Mutating a minibinder against an HTH asnC-type domain protein

The target is an HTH asnC-type domain-containing protein from Thalassospira.

Target sequence: MIKIDAINHKILRALQANAKLTNLALSKLVGLSPSPCLDRVKKLEKEKVIKRYRAVINIEKLCPHVRVFAEVTLEGKGVDDYKKFADAIREIPEVVAGYRISGPYDYMLCLVCRDVQHYHSLSEEMIYGHLGITKFIGHVALAQTKAFKGFPV

Starting binder: RTAYEEALERGDPSVMTLPYEKGNPKSEAAFREFSKLLKENPNAKTLEEAAKIQGEAYRRVFQ

Predicted structure:
Amino acid sequence: MIKIDAINHKILRALQANAKLTNLALSKLVGLSPSPCLDRVKKLEKEKVIKRYRAVINIEKLCPHVRVFAEVTLEGKGVDDYKKFADAIREIPEVVAGYRISGPYDYMLCLVCRDVQHYHSLSEEMIYGHLGITKFIGHVALAQTKAFKGFPV
Amino acid sequence: RTAYEEALERGDPSVMTLPYEKGNPKSEAAFREFSKLLKENPNAKTLEEAAKIQGEAYRRVFQ
């Protein structure tokens, strides 16, 4: 486990808020000269504390869409049953996130589709696609109350 | 019938859930009927339009 000092926490918070910061701007923000700041960032990247950088795209400005949270139950509860399901959903780009969860359902999925017609067609493909699904319940997101803004670091 | 079930049958998008349950005949029938009605109405793309179609599917299956 890597120890993260107060300066590295400041670096992580700043980069989570704005990954396009120059090293100079970042160094000023965290109270370092540029060389030791760059060394710290490179180490955080090498050690996979910073895994990757991504643009956050506002799909509201691109196209109509519907977001659906799906609770899924599988018939089989073995390692192979979970692997088969997980491998299949990894190939479905509309499934933007998925978790195996505790409780009465096996998975919580987040799907982003063009509309309910698209979502329903995709759910049919999954349900009848021999993935072992016995229950599939979609909950349409009516509003996004809070966007993911990063982890509290 | 509950107020939730009445709202669902009226096609209220705020109570819409999109369920499927294997081995429950009414759930399977409602899922298939919704599929059929969506295919018959390919231009119904808004949440409100889809919720009305689901309400009709439920009414056909549950009474």

All structures and binding effects here are computed, not measured, and may be mistaken.

1. What happens when the binder takes Pro13Ala, Tyr20Val and Leu47Lys? Pro13 grazes the target's Leu142, Tyr20 sits on a strand against target Ile127 and Phe136, and Leu47 meets target Val140. The mutant is predicted to bind more weakly. Val20 no longer packs against Phe136, and binder Lys22 loses its salt bridge to target Glu75; either may contribute.

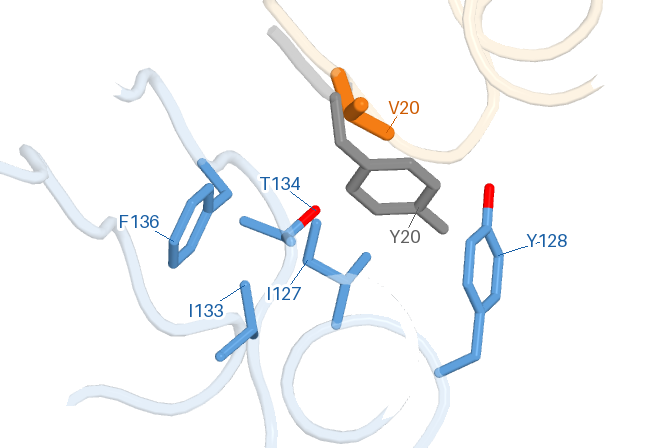
Tyr20Val near target Ile127 and Phe136, with the old side chain gray, the new one orange and target residues blue. Only one of the repeated predictions is pictured each time, with dashes for its possible hydrogen bonds; a bond that most other predictions lack is treated as absent in the text.

2. How does the starting binder respond to Tyr20Phe, Ser27Glu and Ser35Lys? Ser27 has no steady contact, while helical Ser35 hydrogen-bonds to target His120 and Glu124. The predicted effect is negative. Lys35 forms a salt bridge with Glu124 but leaves His120, perhaps a poor trade, and Phe20 slips off Phe136.

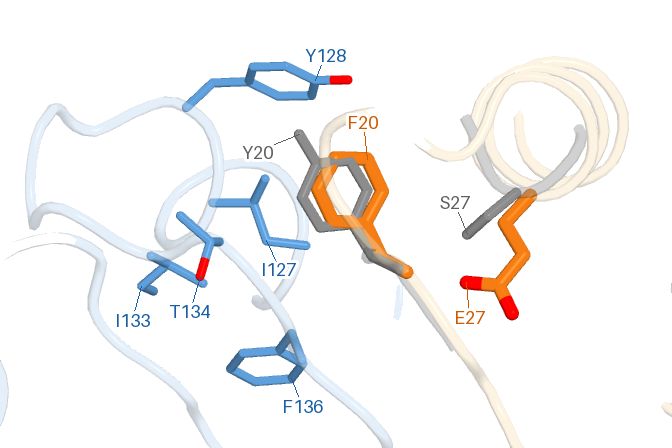
Tyr20Phe and Ser27Glu, with target Ile127, Tyr128 and Phe136.

3. What about Tyr20Ile, Leu47Phe and Ala50Asn? Like Leu47, Ala50 lies in the binder's third helix, where it touches target Val116. This set is predicted to destabilize the complex. All three positions keep their partners, but binder Phe31 loses target Ile127 and Tyr128, suggesting that nearby packing is disturbed.

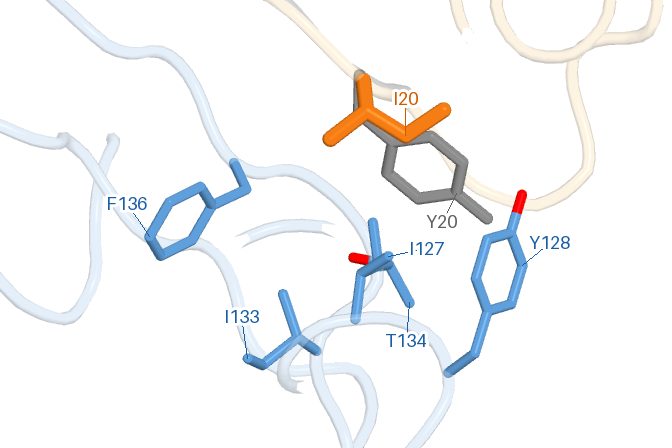
Tyr20Ile beside target Ile127 and Phe136.

4. Do Met16Ile, Lys39Asn and Pro42Ser matter? The original residues only brush the target: Met16 at Val116 and Val140, Lys39 at Glu124, and Pro42 at Gln117. The mutant ranks worse. Ile16 settles against Val140, but the backbones of binder Asn41 and Ala44 stop hydrogen-bonding to Gln117. Removing proline may loosen that loop.

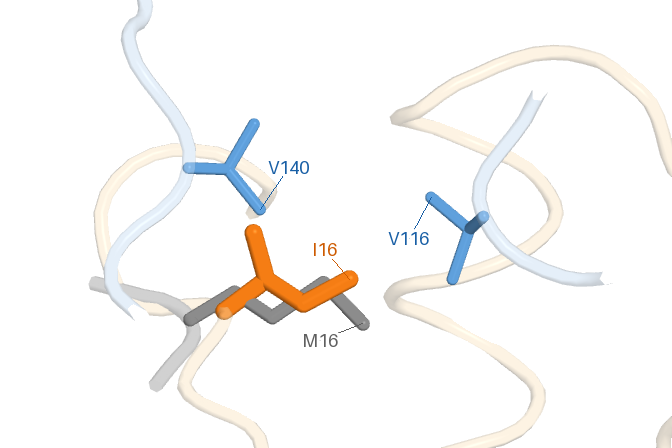
Met16Ile with target Val116 and Val140.

5. What comes of Glu21Thr, Arg32Lys and Phe34Tyr? Strand residue Glu21 rests against target Lys135; on the second helix, Arg32 skims target Tyr128 and Phe34 contacts target His120. The combination is predicted to boost binding and becomes the working design. Those contacts persist, while binder Lys39 gains a salt bridge to target Glu124 and binder Lys45 a backbone hydrogen bond to target Val116. The benefit may be indirect, and no single mutation can claim it.

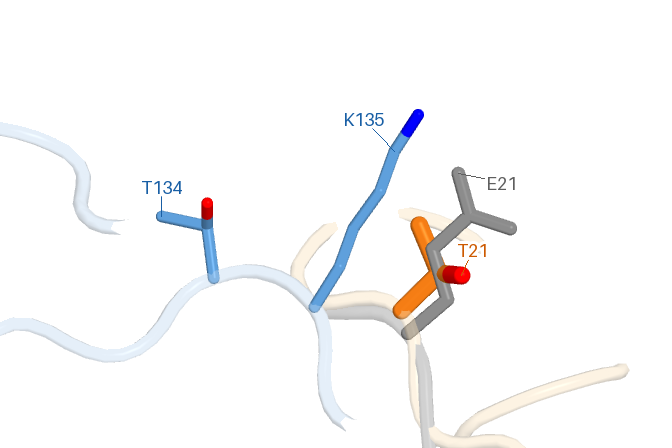
Glu21Thr next to target Thr134 and Lys135.

6. Can Leu8Phe, Ala30Gln and Phe62Tyr shift the working design? These helical positions have no steady contact with the target. Predicted binding is essentially unchanged, and the mutations are not kept. The new side chains also stay off the interface, which probably explains it.

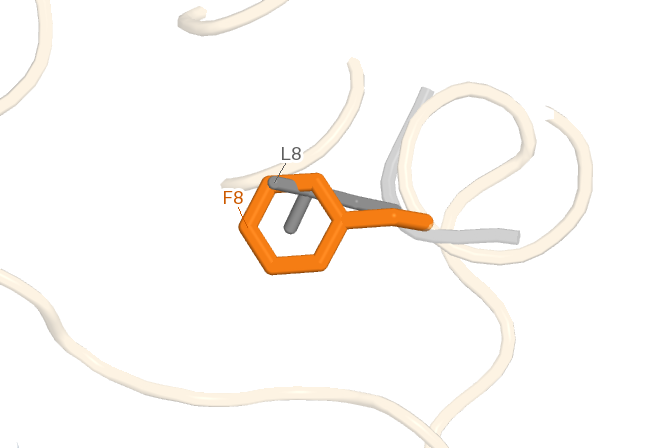
Leu8Phe, with no target residue close enough to draw.

7. How do Lys22Tyr, Tyr34Leu and Lys39Arg fare? Loop residue Lys22 pairs with target Glu75 and contacts target Thr134, Tyr34 leans on target His120, and Lys39 pairs with target Glu124. Together they are predicted to diminish binding. Leu34 and Arg39 preserve their contacts, but neutral Tyr22 cannot form the Glu75 salt bridge, a plausible cost.

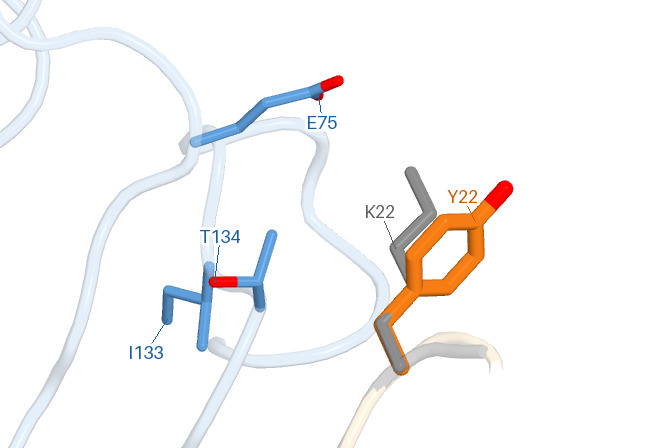
Lys22Tyr with target Glu75 and Thr134.

8. What do Leu18Asn, Phe31Val and Ser35His do? Leu18 touches target Tyr119 and bonds backbone to backbone with target Gly138. Phe31 spreads across the target helix at His120, Glu124, Ile127 and Tyr128, near Ser35's hydrogen bonds. The mutant ranks far worse. Asn18 loses steady contact, Val31 only grazes Tyr128, and His35 packs without hydrogen-bonding. Both the strand and the helix seem to lose their grip.

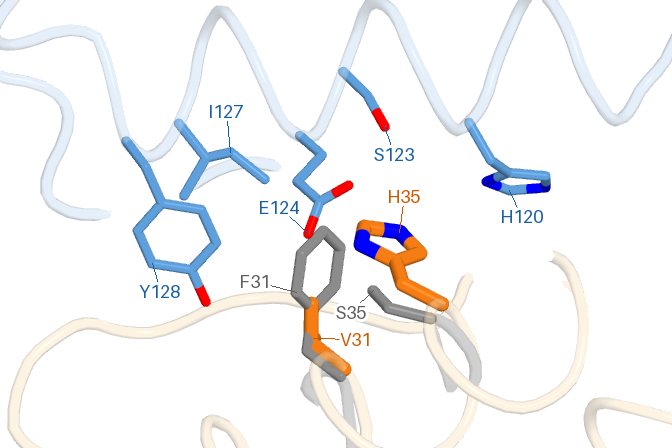
Phe31Val and Ser35His facing target His120, Glu124, Ile127 and Tyr128.

9. Where do Leu18Phe, Phe31Arg and Tyr34Phe lead? Leu18 lies by target Tyr119 and Gly138, while Phe31 and Tyr34 share target His120. Weaker binding is predicted. Phe18 extends its packing to target Val116 and Val140, but Arg31 swaps broad packing for a hydrogen bond to target Ser123 and a salt bridge to target Glu124. Binder Lys39 loses its own bridge to Glu124, so the arginine may simply displace it.

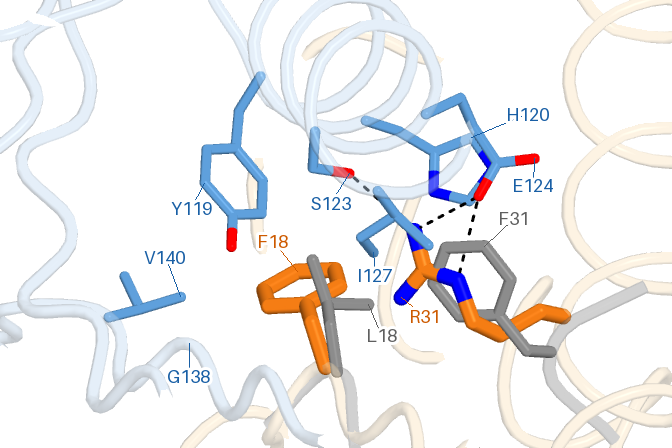
Leu18Phe and Phe31Arg, with target Tyr119, Ser123, Glu124 and Val140.

10. What follows from Phe31Leu, Leu38Lys and Ala44Gly? Phe31 covers the target helix, Leu38 packs against target Gln117 and His120, and the backbones of Leu38 and Ala44 hydrogen-bond to Gln117. The predicted effect is strongly negative. The mutant cannot be placed reliably on the target, so its contacts offer no explanation. Shrinking one hydrophobic side chain and charging another may be too much.

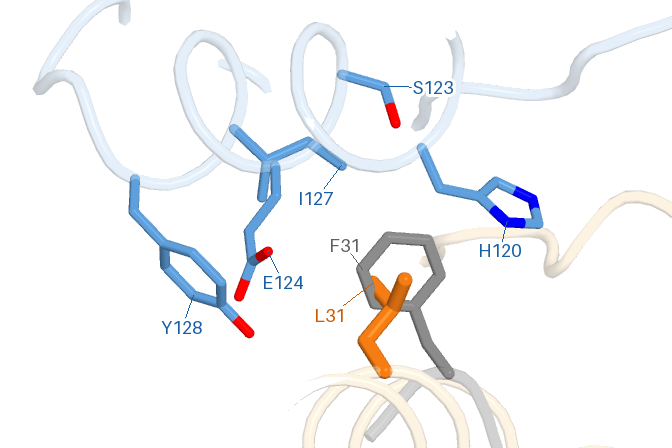
Phe31Leu near target His120, Glu124, Ile127 and Tyr128.

11. How does the working design handle Pro13Ile, Leu18Gly and Tyr20Leu? Pro13 lightly touches target Leu142, while Leu18 and Tyr20 pair their backbones with target Gly138 and Phe136. The mutant is predicted to bind much more weakly. Gly18 loses both Tyr119 and the Gly138 bond, Leu20 stops packing on Phe136, and the Glu75 salt bridge disappears. Flexible glycine probably holds a strand poorly.

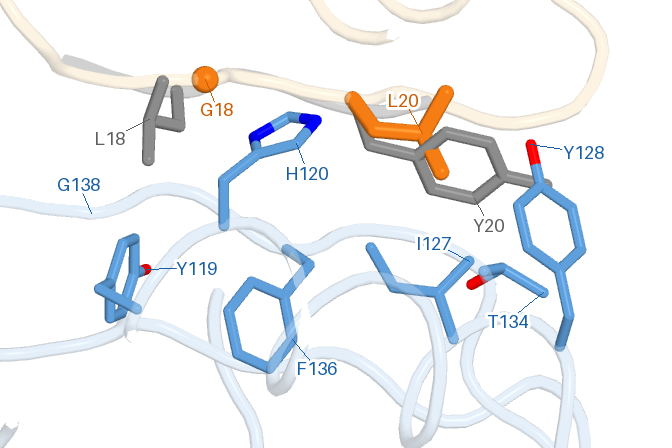
Tyr20Leu and Leu18Gly along target Tyr119, Phe136 and Gly138.

12. What is the effect of Ser14Arg, Lys22Thr and Pro42Ser? In the binder's loops, Ser14 and Pro42 skim target Leu142 and Gln117, and Lys22 pairs with target Glu75. The mutant ranks worse. Arg14 now packs against Leu142, but Thr22, like tyrosine earlier, keeps Thr134 and loses Glu75. This again suggests that the positive charge matters.

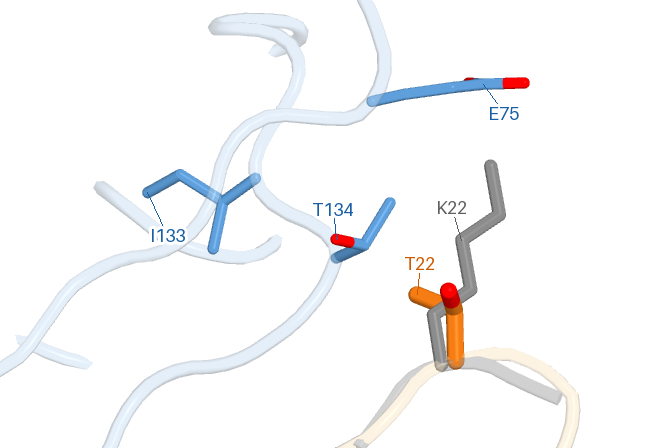
Lys22Thr with target Glu75 and Thr134.

13. What happens with Leu8Phe, Leu18Phe and Lys36Arg? Only Leu18 steadily contacts the target, at Tyr119 and Gly138. The set is predicted to stabilize the complex substantially and becomes the working design. Phe18 keeps the Gly138 bond and packs against target Val140 in place of Tyr119, while binder Pro19 meets target Ile137. Phe8 and Arg36 make no steady contact, so Phe18 is the likeliest contributor, though it is never tested alone. Its earlier pairing with Arg31 may have masked a benefit.

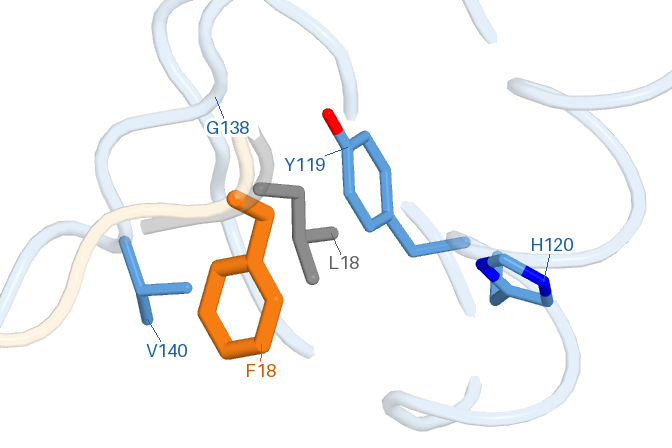
Leu18Phe among target Tyr119, Gly138 and Val140.

14. How do Phe18His, Tyr20Gln and Lys45Val play out? Phe18 and Tyr20 pack against target Val140 and Ile127, while Lys45 contacts target Asp115 and Val116. They are predicted to diminish binding sharply. No trustworthy bound structure emerges, so the cause is uncertain, but more polar side chains may suit those nonpolar strand contacts poorly.

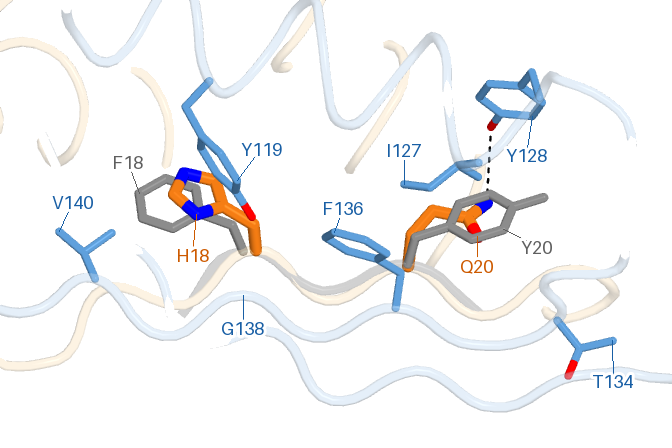
Tyr20Gln and Phe18His near target Ile127, Phe136 and Val140.

15. What about Thr17Leu, Lys32Phe and Ser35Thr? Thr17 brushes the target strand from Ile137 to His139, Lys32 grazes target Tyr128, and Ser35 bonds to target His120 and Glu124. This mutant ranks far worse. Leu17 packs on His139, Phe32 finds no steady partner, Thr35 keeps only His120, and binder Pro19 leaves Ile137. Losing the Glu124 bond may hurt, but these modest shifts do not clearly explain so large a drop.

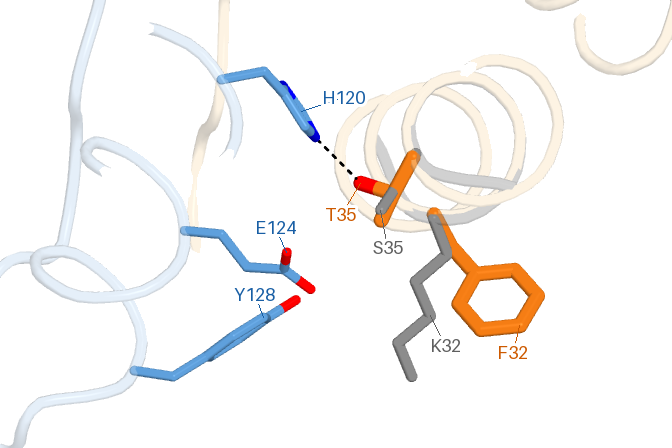
Ser35Thr and Lys32Phe with target His120, Glu124 and Tyr128.

16. What do Phe31Arg, Tyr34Phe and Ala50Tyr bring? Phe31 and Tyr34 lie against the target helix, and Ala50 touches target Val116. The complex is predicted to be much less stable. Tyr50 reaches target Tyr119 and His120, yet Arg31 again gives up packing on His120 and Tyr128, and binder Lys39 again loses target Glu124. New contacts apparently do not offset these losses, and the bulky tyrosine may add crowding.

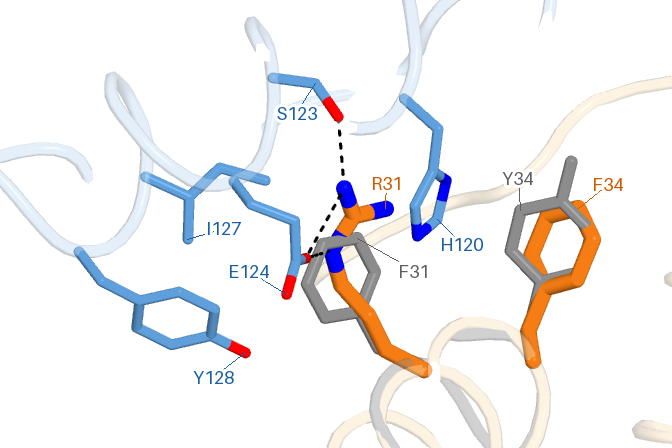
Phe31Arg and Tyr34Phe against target His120, Ser123, Glu124 and Ile127.

17. How do Thr17Ser, Ser35His and Thr46Trp compare? Thr17 skims the target strand, Thr46 brushes target Val116, and Ser35 bonds to target His120 and Glu124. The predicted effect is negative. Trp46 reaches target Pro64, His65 and Asp115. His35 bonds to the backbone of His120 but no longer to Glu124, and binder Phe31 loses His120, hinting that histidine is too large here.

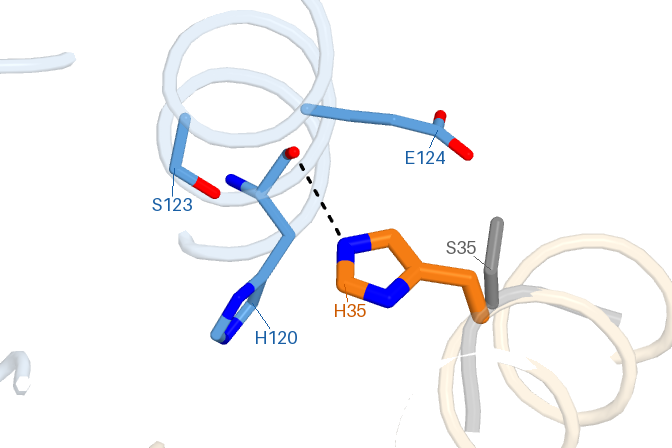
Ser35His beside target His120, Ser123 and Glu124.

The best design is mutant 13, which carries Leu8Phe, Leu18Phe, Glu21Thr, Arg32Lys, Phe34Tyr and Lys36Arg. It is predicted to bind far more tightly than the starting binder, with a confidently modelled interface.

Final binder: RTAYEEAFERGDPSVMTFPYTKGNPKSEAAFKEYSRLLKENPNAKTLEEAAKIQGEAYRRVFQ

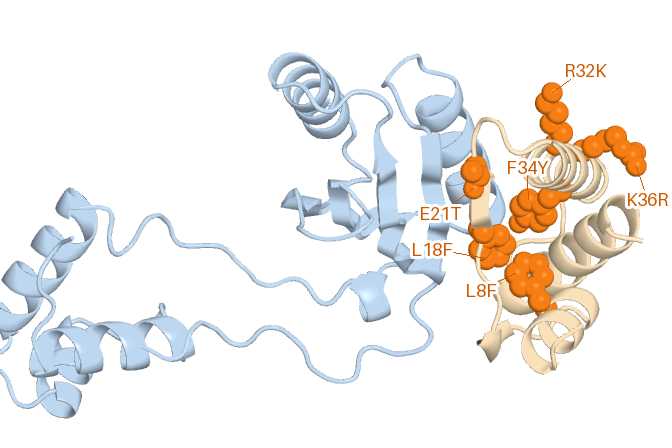
The final complex, with the target pale blue, the binder pale orange and side chains that differ from the start as orange spheres.

What does this target want? Although every mutation was tested alongside others, the predictions favor a binder strand paired with target Thr134, Phe136 and Gly138. That strand does best with hydrophobic Phe18 against target Val140, aromatic Tyr20 against target Ile127, and a positive Lys22 just beyond it to reach target Glu75.

Against the target helix, they favor a broad aromatic ring at binder position 31, Tyr34 and Leu38 on target His120, and a small Ser35 that hydrogen-bonds to both His120 and target Glu124. Binder Lys39 supplies a salt bridge to Glu124, the following loop holds target Gln117 through its backbone, and Leu47 and Ala50 add nonpolar packing on target Val140 and Val116.

The predictions argue against glycine or polar residues at binder position 18, replacing Tyr20, neutralizing Lys22, shrinking or charging Phe31, and enlarging Ser35. Extra contacts elsewhere do not appear to make up for those changes.